Target: hypervirulence associated protein TUDOR domain-containing protein, from Dikarya: MPDQVQDKQGNPINEGDTVYTKARGGKREGEVEEIIMTQEEAKTSSKENVKNPPKVVFTDQHGHKVAHNPGTLENLDA

Starting nanobody, numbered sequentially along the chain: QVQLQESGGGLVQAGGSLRLSCAASGRTDSIKVMGWFRKAPGKEREFVAAIKWSNGRTYYADSVKGRFAFSRDNAKNTVYLQMNSLKPEDTAVYYCVAALSYLFLLREEEYVDYWGQGTQVTVSS

The predicted pose of the binder on its target:
Amino acid sequence: MPDQVQDKQGNPINEGDTVYTKARGGKREGEVEEIIMTQEEAKTSSKENVKNPPKVVFTDQHGHKVAHNPGTLENLDA
Amino acid sequence: QVQLQESGGGLVQAGGSLRLSCAASGRTDSIKVMGWFRKAPGKEREFVAAIKWSNGRTYYADSVKGRFAFSRDNAKNTVYLQMNSLKPEDTAVYYCVAALSYLFLLREEEYVDYWGQGTQVTVSS
Repeated sequence: MPDQVQDKQGNPINEGDTVYTKARGGKREGEVEEIIMTQEEAKTSSKENVKNPPKVVFTDQHGHKVAHNPGTLENLDA
Repeated sequence: QVQLQESGGGLVQAGGSLRLSCAASGRTDSIKVMGWFRKAPGKEREFVAAIKWSNGRTYYADSVKGRFAFSRDNAKNTVYLQMNSLKPEDTAVYYCVAALSYLFLLREEEYVDYWGQGTQVTVSS
């Protein structure tokens, strides 16, 4: 699929996967809600102010919707 | 606030099967992951299996892949660990566990929020 993104280990990331990253102030984790591949997709995303696709969108354990570069994530479902 | 009750342990010959059950009660609406750890004599507790509550995806330690199957009953807060092709090295106290965070999928006991009392599984050669 041309819309495939990969985590820091080269594993594909899909919607519904559980991802994790170390963020400022601790670990951040959540289930992937959206994968944004283009700036046009960013305009229609529920996550505001997404820039520089590709981005992986999830809601973290504190309820914050975030967008992260795929290569900074670890896919716990891989 | 969450109570976990295991059952189904016992003595079985190598190659045999057992099914462990764990019922969760109390404030269970925040559980994200349920799982199993085990403690064998002379070894540290080790991760065995997990099930993600949102979609039922299962995770297994390499030592049990293909032999153990983890499932849940959606109508009850109950999970099952079907253990097939049992080996003497599977002998351990098996603990049902629950976690309020997906960080449990890193498979470290520090991310467990609730522990059951444990059930003994003994596999004779």

All structures and outcomes here were computed, and none was measured experimentally.

## Mutant 1: S54D/N55H/L105R

In the binder's CDR2, Ser54 hydrogen-bonded to target Glu31 and Asn55 grazed target Gly16, while Leu105 in CDR3 rested on target Thr18 and Leu76. The variant was predicted to perform worse than the starting design. No reliable pose emerged, possibly because Asp54 repelled Glu31 or Arg105 brought charge to a nonpolar contact.

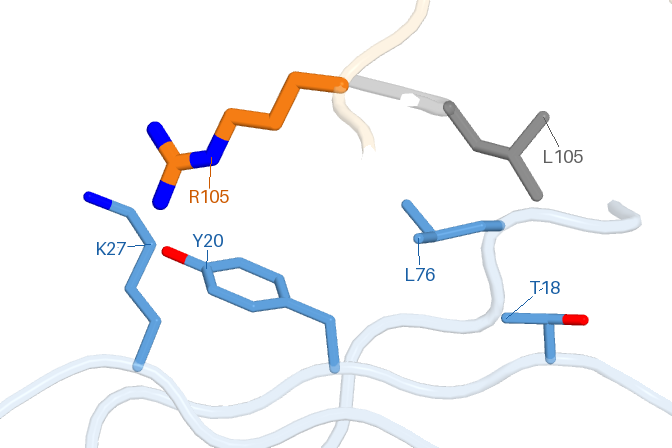
L105R overlaid on the earlier pose near target Thr18 and Leu76, with the old side chain gray, the new one orange and target residues blue. Dashes in these pictures mark polar contacts in a single prediction; a bond that most other predictions lack is treated as absent in the text.

## Mutant 2: S101Y/L105H

Binder Ser101 in CDR3 hydrogen-bonded to target Glu29, and Leu105 lay against target Thr18 and Leu76. With S101Y/L105H, predicted binding got worse. The binder could not be placed confidently; tyrosine may have crowded the serine's site, or histidine may have been too polar to replace leucine.

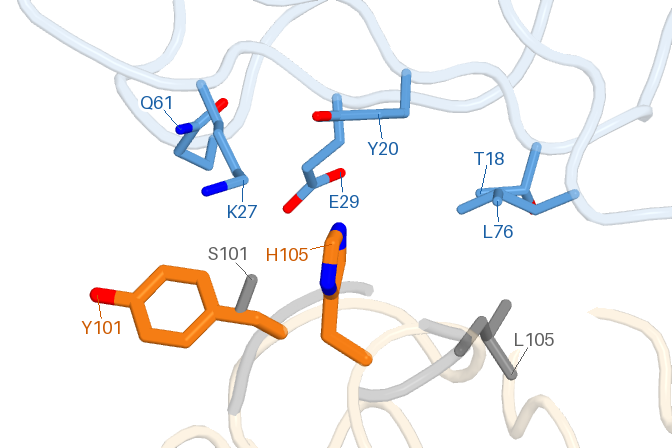
S101Y/L105H overlaid on the earlier pose near target Thr18, Glu29 and Leu76.

## Mutant 3: L105R/L106W

Next to binder Leu105, Leu106 contacted target Tyr20 and Lys27. Scoring L105R/L106W suggested poorer binding. The pose was uncertain, and the recurrence of Arg105 cast suspicion on it, although the bulky tryptophan could also have contributed.

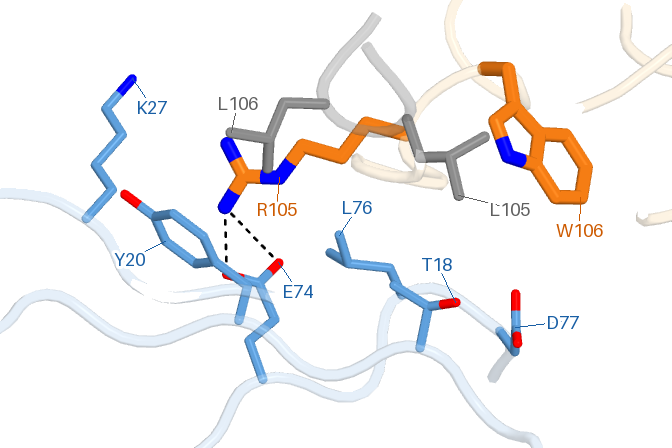
L105R/L106W near target Thr18, Tyr20, Lys27 and Leu76.

## Mutant 4: R57K/L103R

Binder Arg57 in CDR2 lay against target Asp77 and hydrogen-bonded to its backbone, while Leu103 in CDR3 touched target Lys27 and Glu29. This form performed worse in the model than the starting design, which remained the current lead. No dependable pose was found; Arg103 may have been repelled by Lys27, or lysine may have lacked the reach of Arg57.

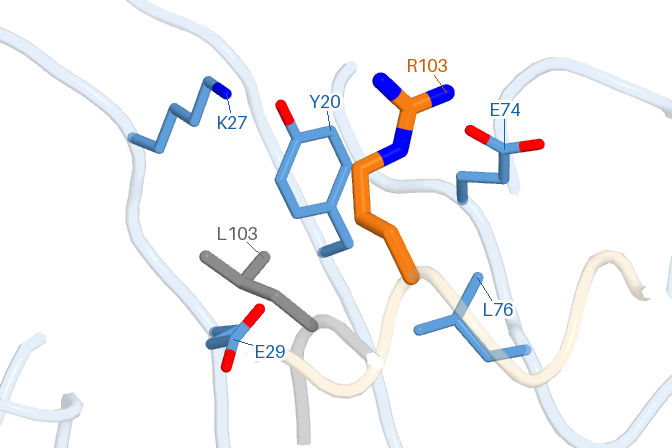
L103R near target Tyr20, Lys27 and Glu29.

## Mutant 5: Y59F/Y102F

Binder Tyr59 in CDR2 hydrogen-bonded to target Asp77. Tyr102 in CDR3 covered target Thr18, Glu29 and Glu31, bonding to Glu31 and, through its backbone, to Glu29. Computationally, the binder carrying Y59F/Y102F bound more favorably and became the current lead.

Both rings kept their packing and the backbone bond survived, but the hydroxyl bonds were gone. Binder Arg57 gained a salt bridge to target Asp17, Ser101 lost its bond to target Glu29, and Leu106 shifted from target Tyr20 and Lys27 to Leu76. The rings probably mattered more than their hydroxyls, though neither mutation was isolated.

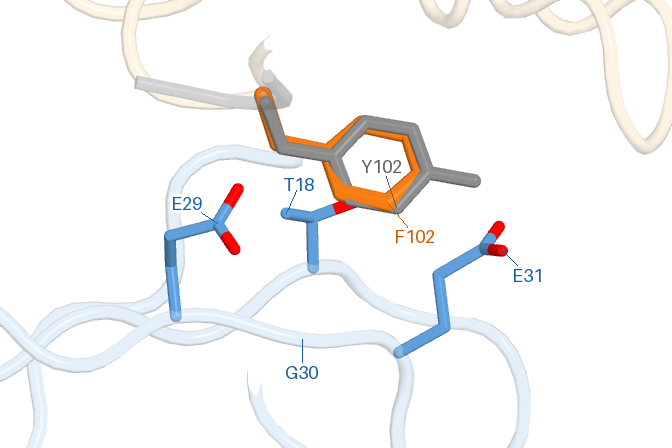
Y102F against target Thr18, Glu29, Gly30 and Glu31.

## Mutant 6: K32F/G56D/L106R

Binder Lys32 in CDR1 and Gly56 in CDR2 had no steady contacts, and Leu106 touched target Leu76. The variant was predicted to outperform the current lead and replaced it.

Arg106 formed a salt bridge with target Glu74, Phe32 brushed target Glu29, and Asp56 made no lasting contact. Binder Ser101 now bonded to target Lys27 and Glu29, Leu103 left those residues for target Tyr20, and Tyr111 lost its bond to Lys27. The new charge pair was a plausible contributor, but could not be credited alone.

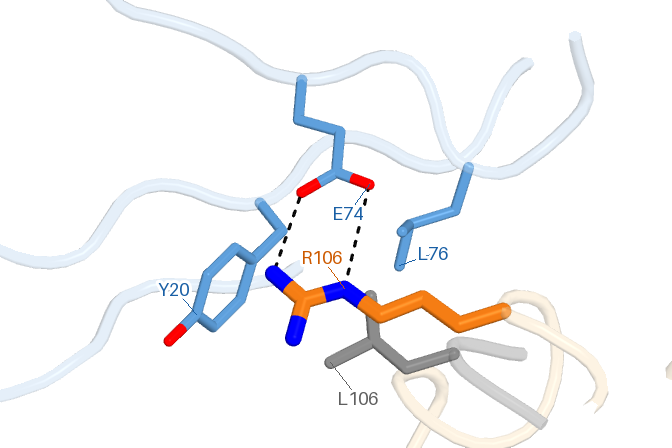
L106R near target Tyr20, Glu74 and Leu76.

## Mutant 7: S54R/R57Q

Binder Ser54 bonded to target Glu31, and Arg57 bridged target Asp17 and Asp77. With S54R/R57Q, modelled binding got worse.

Arg54 paired with Glu31, but Gln57 kept only a hydrogen bond to Asp77. Binder Lys52 lost its links to target Gly16 and Asp77, and Phe102 lost contact with Glu31. The new salt bridge apparently did not make up for these losses.

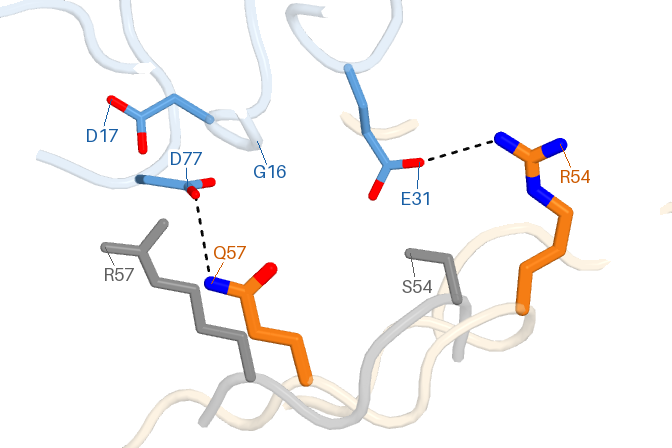
S54R/R57Q near target Asp17, Glu31 and Asp77.

## Mutant 8: F102I/L105I

Binder Phe102 spread over target Thr18, Glu29, Gly30 and Glu31, with Leu105 alongside on target Thr18 and Leu76. Scoring F102I/L105I suggested much poorer binding. No credible pose remained. Both replacements were hydrophobic, so shape probably mattered: isoleucine branches near the backbone and offers no flat face.

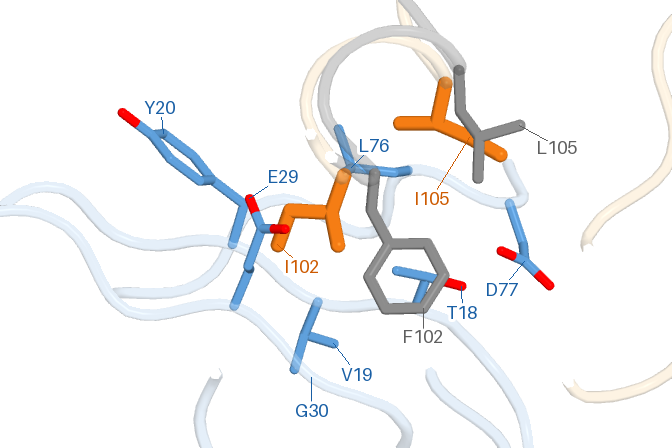
F102I/L105I overlaid on the earlier pose near target Thr18, Glu29, Gly30 and Leu76.

## Mutant 9: S101V/F102I/L103Y

Flanking binder Phe102, Ser101 bonded to target Lys27 and Glu29, and Leu103 touched target Tyr20. This form was predicted to perform far worse than the current lead. The model found no settled placement, perhaps because the serine hydroxyl and the phenyl ring were lost together.

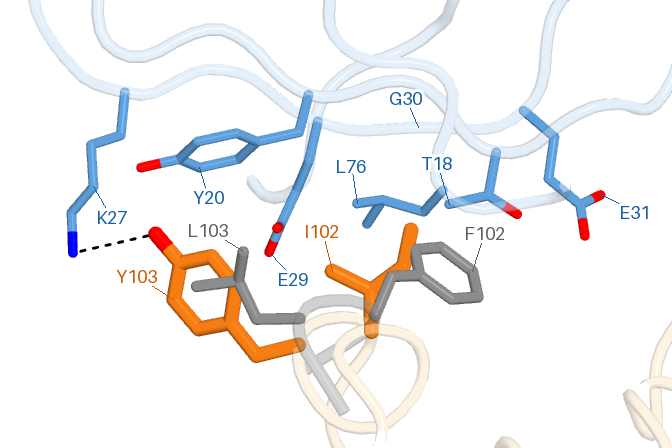
F102I/L103Y near target Thr18, Tyr20 and Glu29.

## Mutant 10: F32P/F102L

Binder Phe32 only grazed target Glu29, whereas Phe102 covered target Thr18 and Glu29 through Glu31. Computationally, the binder carrying F32P/F102L bound less favorably than the current lead.

Pro32 made no steady contact. Leu102 kept the backbone bond to Glu29, but its packing shrank to Thr18. Leucine seemed too small to cover this surface, though proline may also have disturbed CDR1.

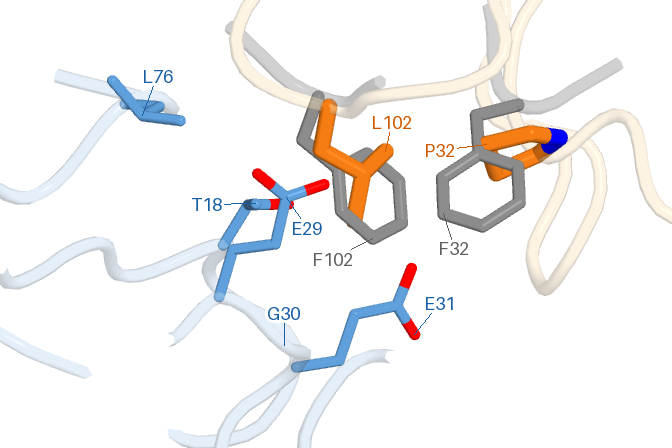
F32P/F102L with target Thr18, Glu29, Gly30 and Glu31.

## Mutant 11: I31S/F59Y

Binder Ile31 in CDR1 had no stable contact, and Phe59 rested on target Asp77. The variant was predicted to perform far better than the current lead and took its place.

Ser31 hydrogen-bonded to target Glu29, binder Ser30 reached the backbone of target Gln61, and the restored Tyr59 again bonded to Asp77. Hydroxyls facing carboxylates likely helped, although their shares could not be separated. Binder Lys52 lost its links to target Gly16 and Asp77, and Phe102 left target Glu31. Mutant 7 had the same losses, so they evidently did not decide an outcome by themselves.

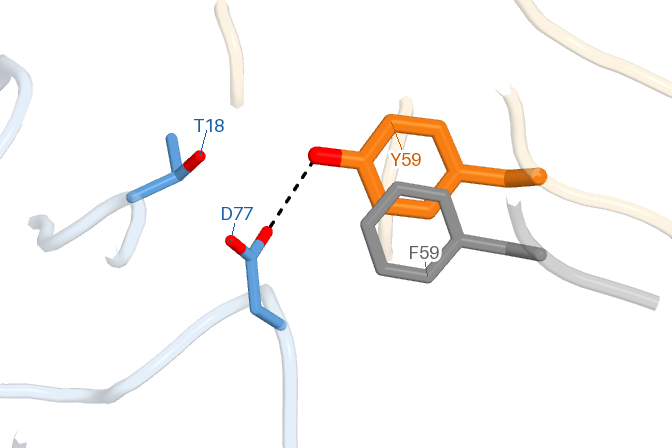
F59Y near target Thr18 and Asp77.

## Mutant 12: F102I/L103H/L105V

Binder Phe102 contacted target Thr18, Glu29 and Gly30, Leu103 met target Tyr20, and Leu105 met target Thr18 and Leu76. With F102I/L103H/L105V, predicted binding got much worse. The pose was unresolved, plausibly because smaller or more polar side chains eroded the hydrophobic face of CDR3.

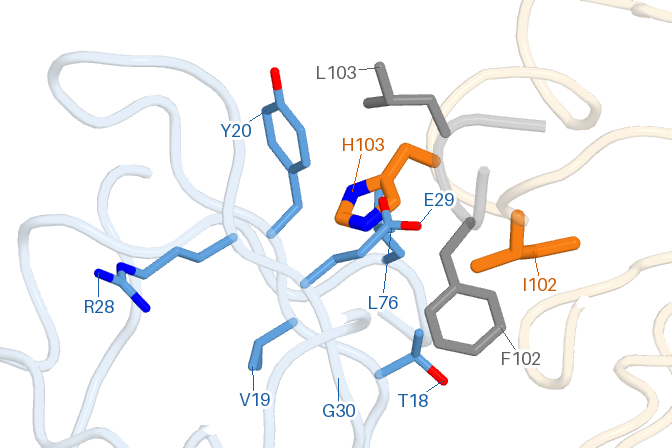
F102I/L103H overlaid on the earlier pose near target Thr18, Tyr20 and Glu29.

## Mutant 13: L100I/F102L/L103P

Binder Leu100 lightly touched target Lys27 and Glu29, just ahead of Phe102 on target Thr18, Glu29 and Gly30 and Leu103 on target Tyr20. Scoring suggested far poorer binding. No trustworthy pose resulted. Since Leu102 had kept a pose in mutant 10, a backbone constrained by Pro103 may have added to the damage.

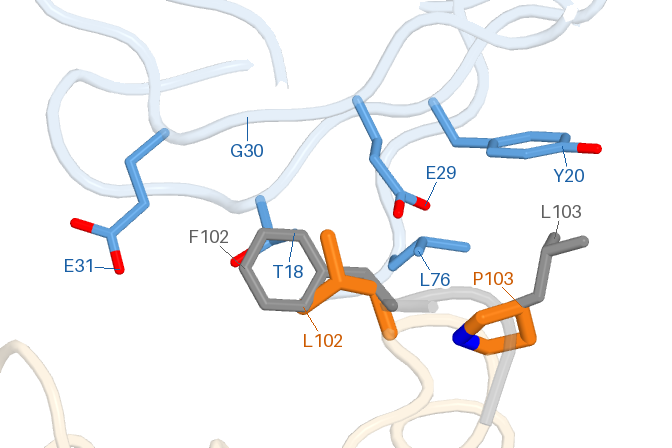
F102L/L103P near target Thr18, Tyr20 and Glu29.

## Mutant 14: N55H/R57K

Binder Asn55 skimmed target Glu31, and Arg57 paired with target Asp17 and Asp77. This form performed worse in the model than the current lead.

His55 lay against Glu31 and hydrogen-bonded to it, but Lys57 kept only the salt bridge to Asp77. Arginine's broad guanidinium group was probably better suited to spanning both aspartates.

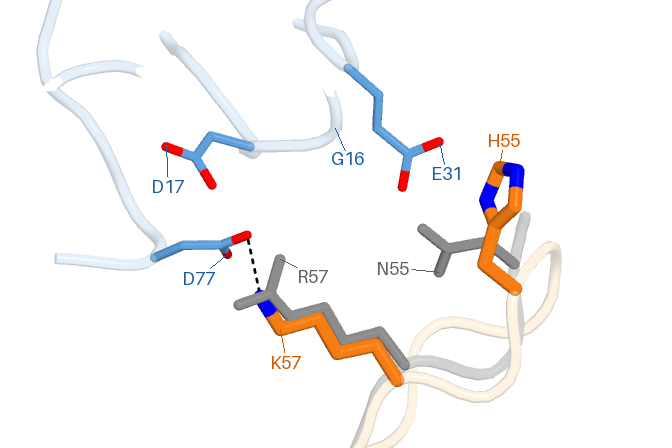
N55H/R57K near target Asp17, Glu31 and Asp77.

## Mutant 15: S101N/F102Y/L103D

Binder Ser101 and Phe102 both engaged target Glu29, with Leu103 on target Tyr20. Computationally, the binder carrying S101N/F102Y/L103D bound far less favorably than the current lead. Its placement was uncertain. Tyr102 had been accommodated in the starting design, so the likelier causes were the longer Asn101 or the charge of Asp103 on an already acidic surface.

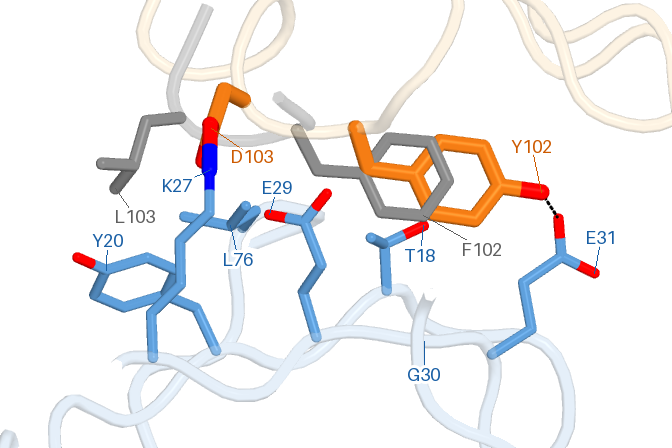
F102Y/L103D near target Tyr20, Lys27 and Glu29.

## Mutant 16: S101H/F102V

Binder Ser101 bonded to target Lys27 and Glu29, and Phe102 lay over target Thr18, Glu29 and Gly30. The variant was predicted to perform far worse than the current lead. No convincing pose appeared; histidine may have been too large for its site and valine too small.

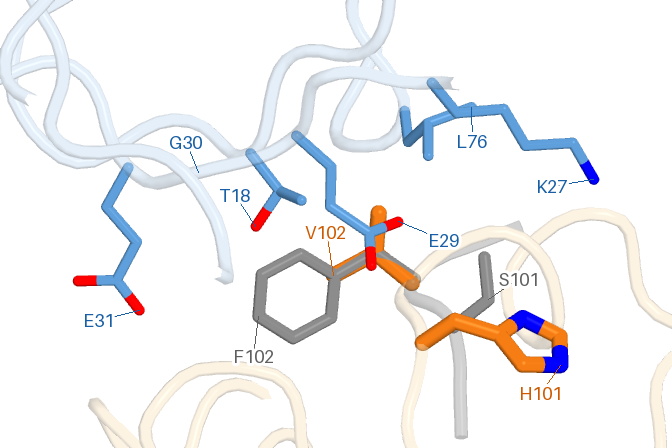
S101H/F102V near target Thr18, Lys27 and Glu29.

## Mutant 17: S54D/F102R

Binder Ser54 bonded to target Glu31, and Phe102 covered target Thr18, Glu29 and Gly30. With S54D/F102R, modelled binding got much worse. The binder had no well-defined pose. Asp54 may have repelled Glu31, and arginine, despite the nearby glutamates, probably could not replace the ring's packing.

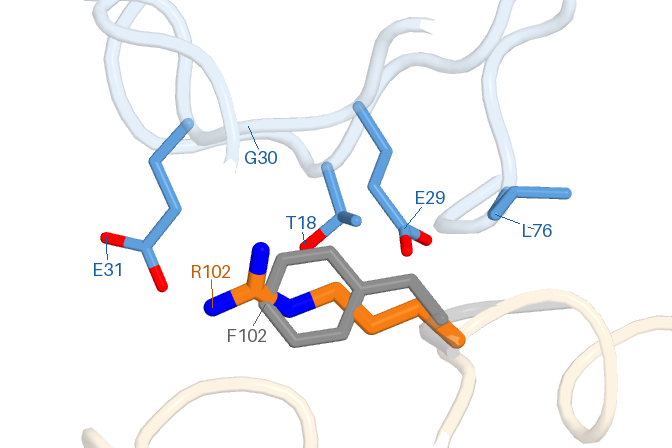
F102R near target Thr18, Glu29 and Glu31.

## What the predictions favor

The best design was mutant 11, carrying I31S/K32F/G56D/Y102F/L106R relative to the start. It was predicted to bind far better than the starting nanobody, with moderate confidence in the interface.

Final sequence: QVQLQESGGGLVQAGGSLRLSCAASGRTDSSFVMGWFRKAPGKEREFVAAIKWSNDRTYYADSVKGRFAFSRDNAKNTVYLQMNSLKPEDTAVYYCVAALSFLFLRREEEYVDYWGQGTQVTVSS

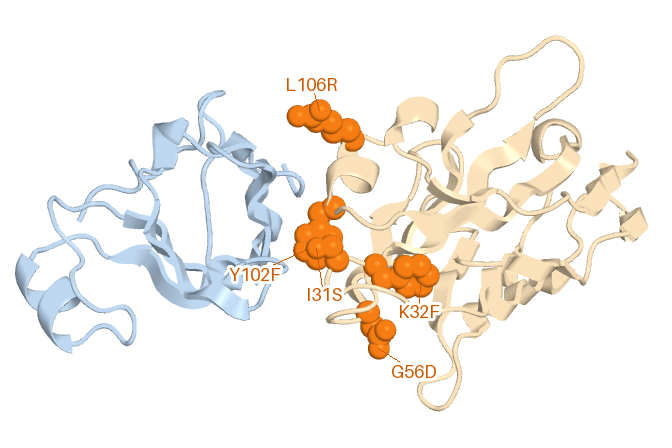
The final complex, with the target pale blue, the binder pale orange and side chains that differ from the start as orange spheres.

The predictions favor a hydrophobic CDR3 face: an aromatic ring at binder position 102 over target Thr18, Glu29 and Gly30, Leu103 on target Tyr20, and Leu105 on target Thr18 and Leu76. Around it, they favor positive charges facing the target's acids, with binder Lys52 at Glu31, Arg57 at Asp17 and Asp77, and Arg106 at Glu74. Binder hydroxyls complete the interface, with Ser30 at the target's Gln61 backbone, Ser31 at Glu29, Ser54 at Glu31, Tyr59 at Asp77, and Ser101 at Lys27 and Glu29.

In the binder, they disfavor a nonaromatic residue at 102, anything larger than serine at 101, a charged residue at 54, and replacing Arg57, Leu103 or Leu105. Every mutant combined several mutations, so these preferences for single positions remain inferences.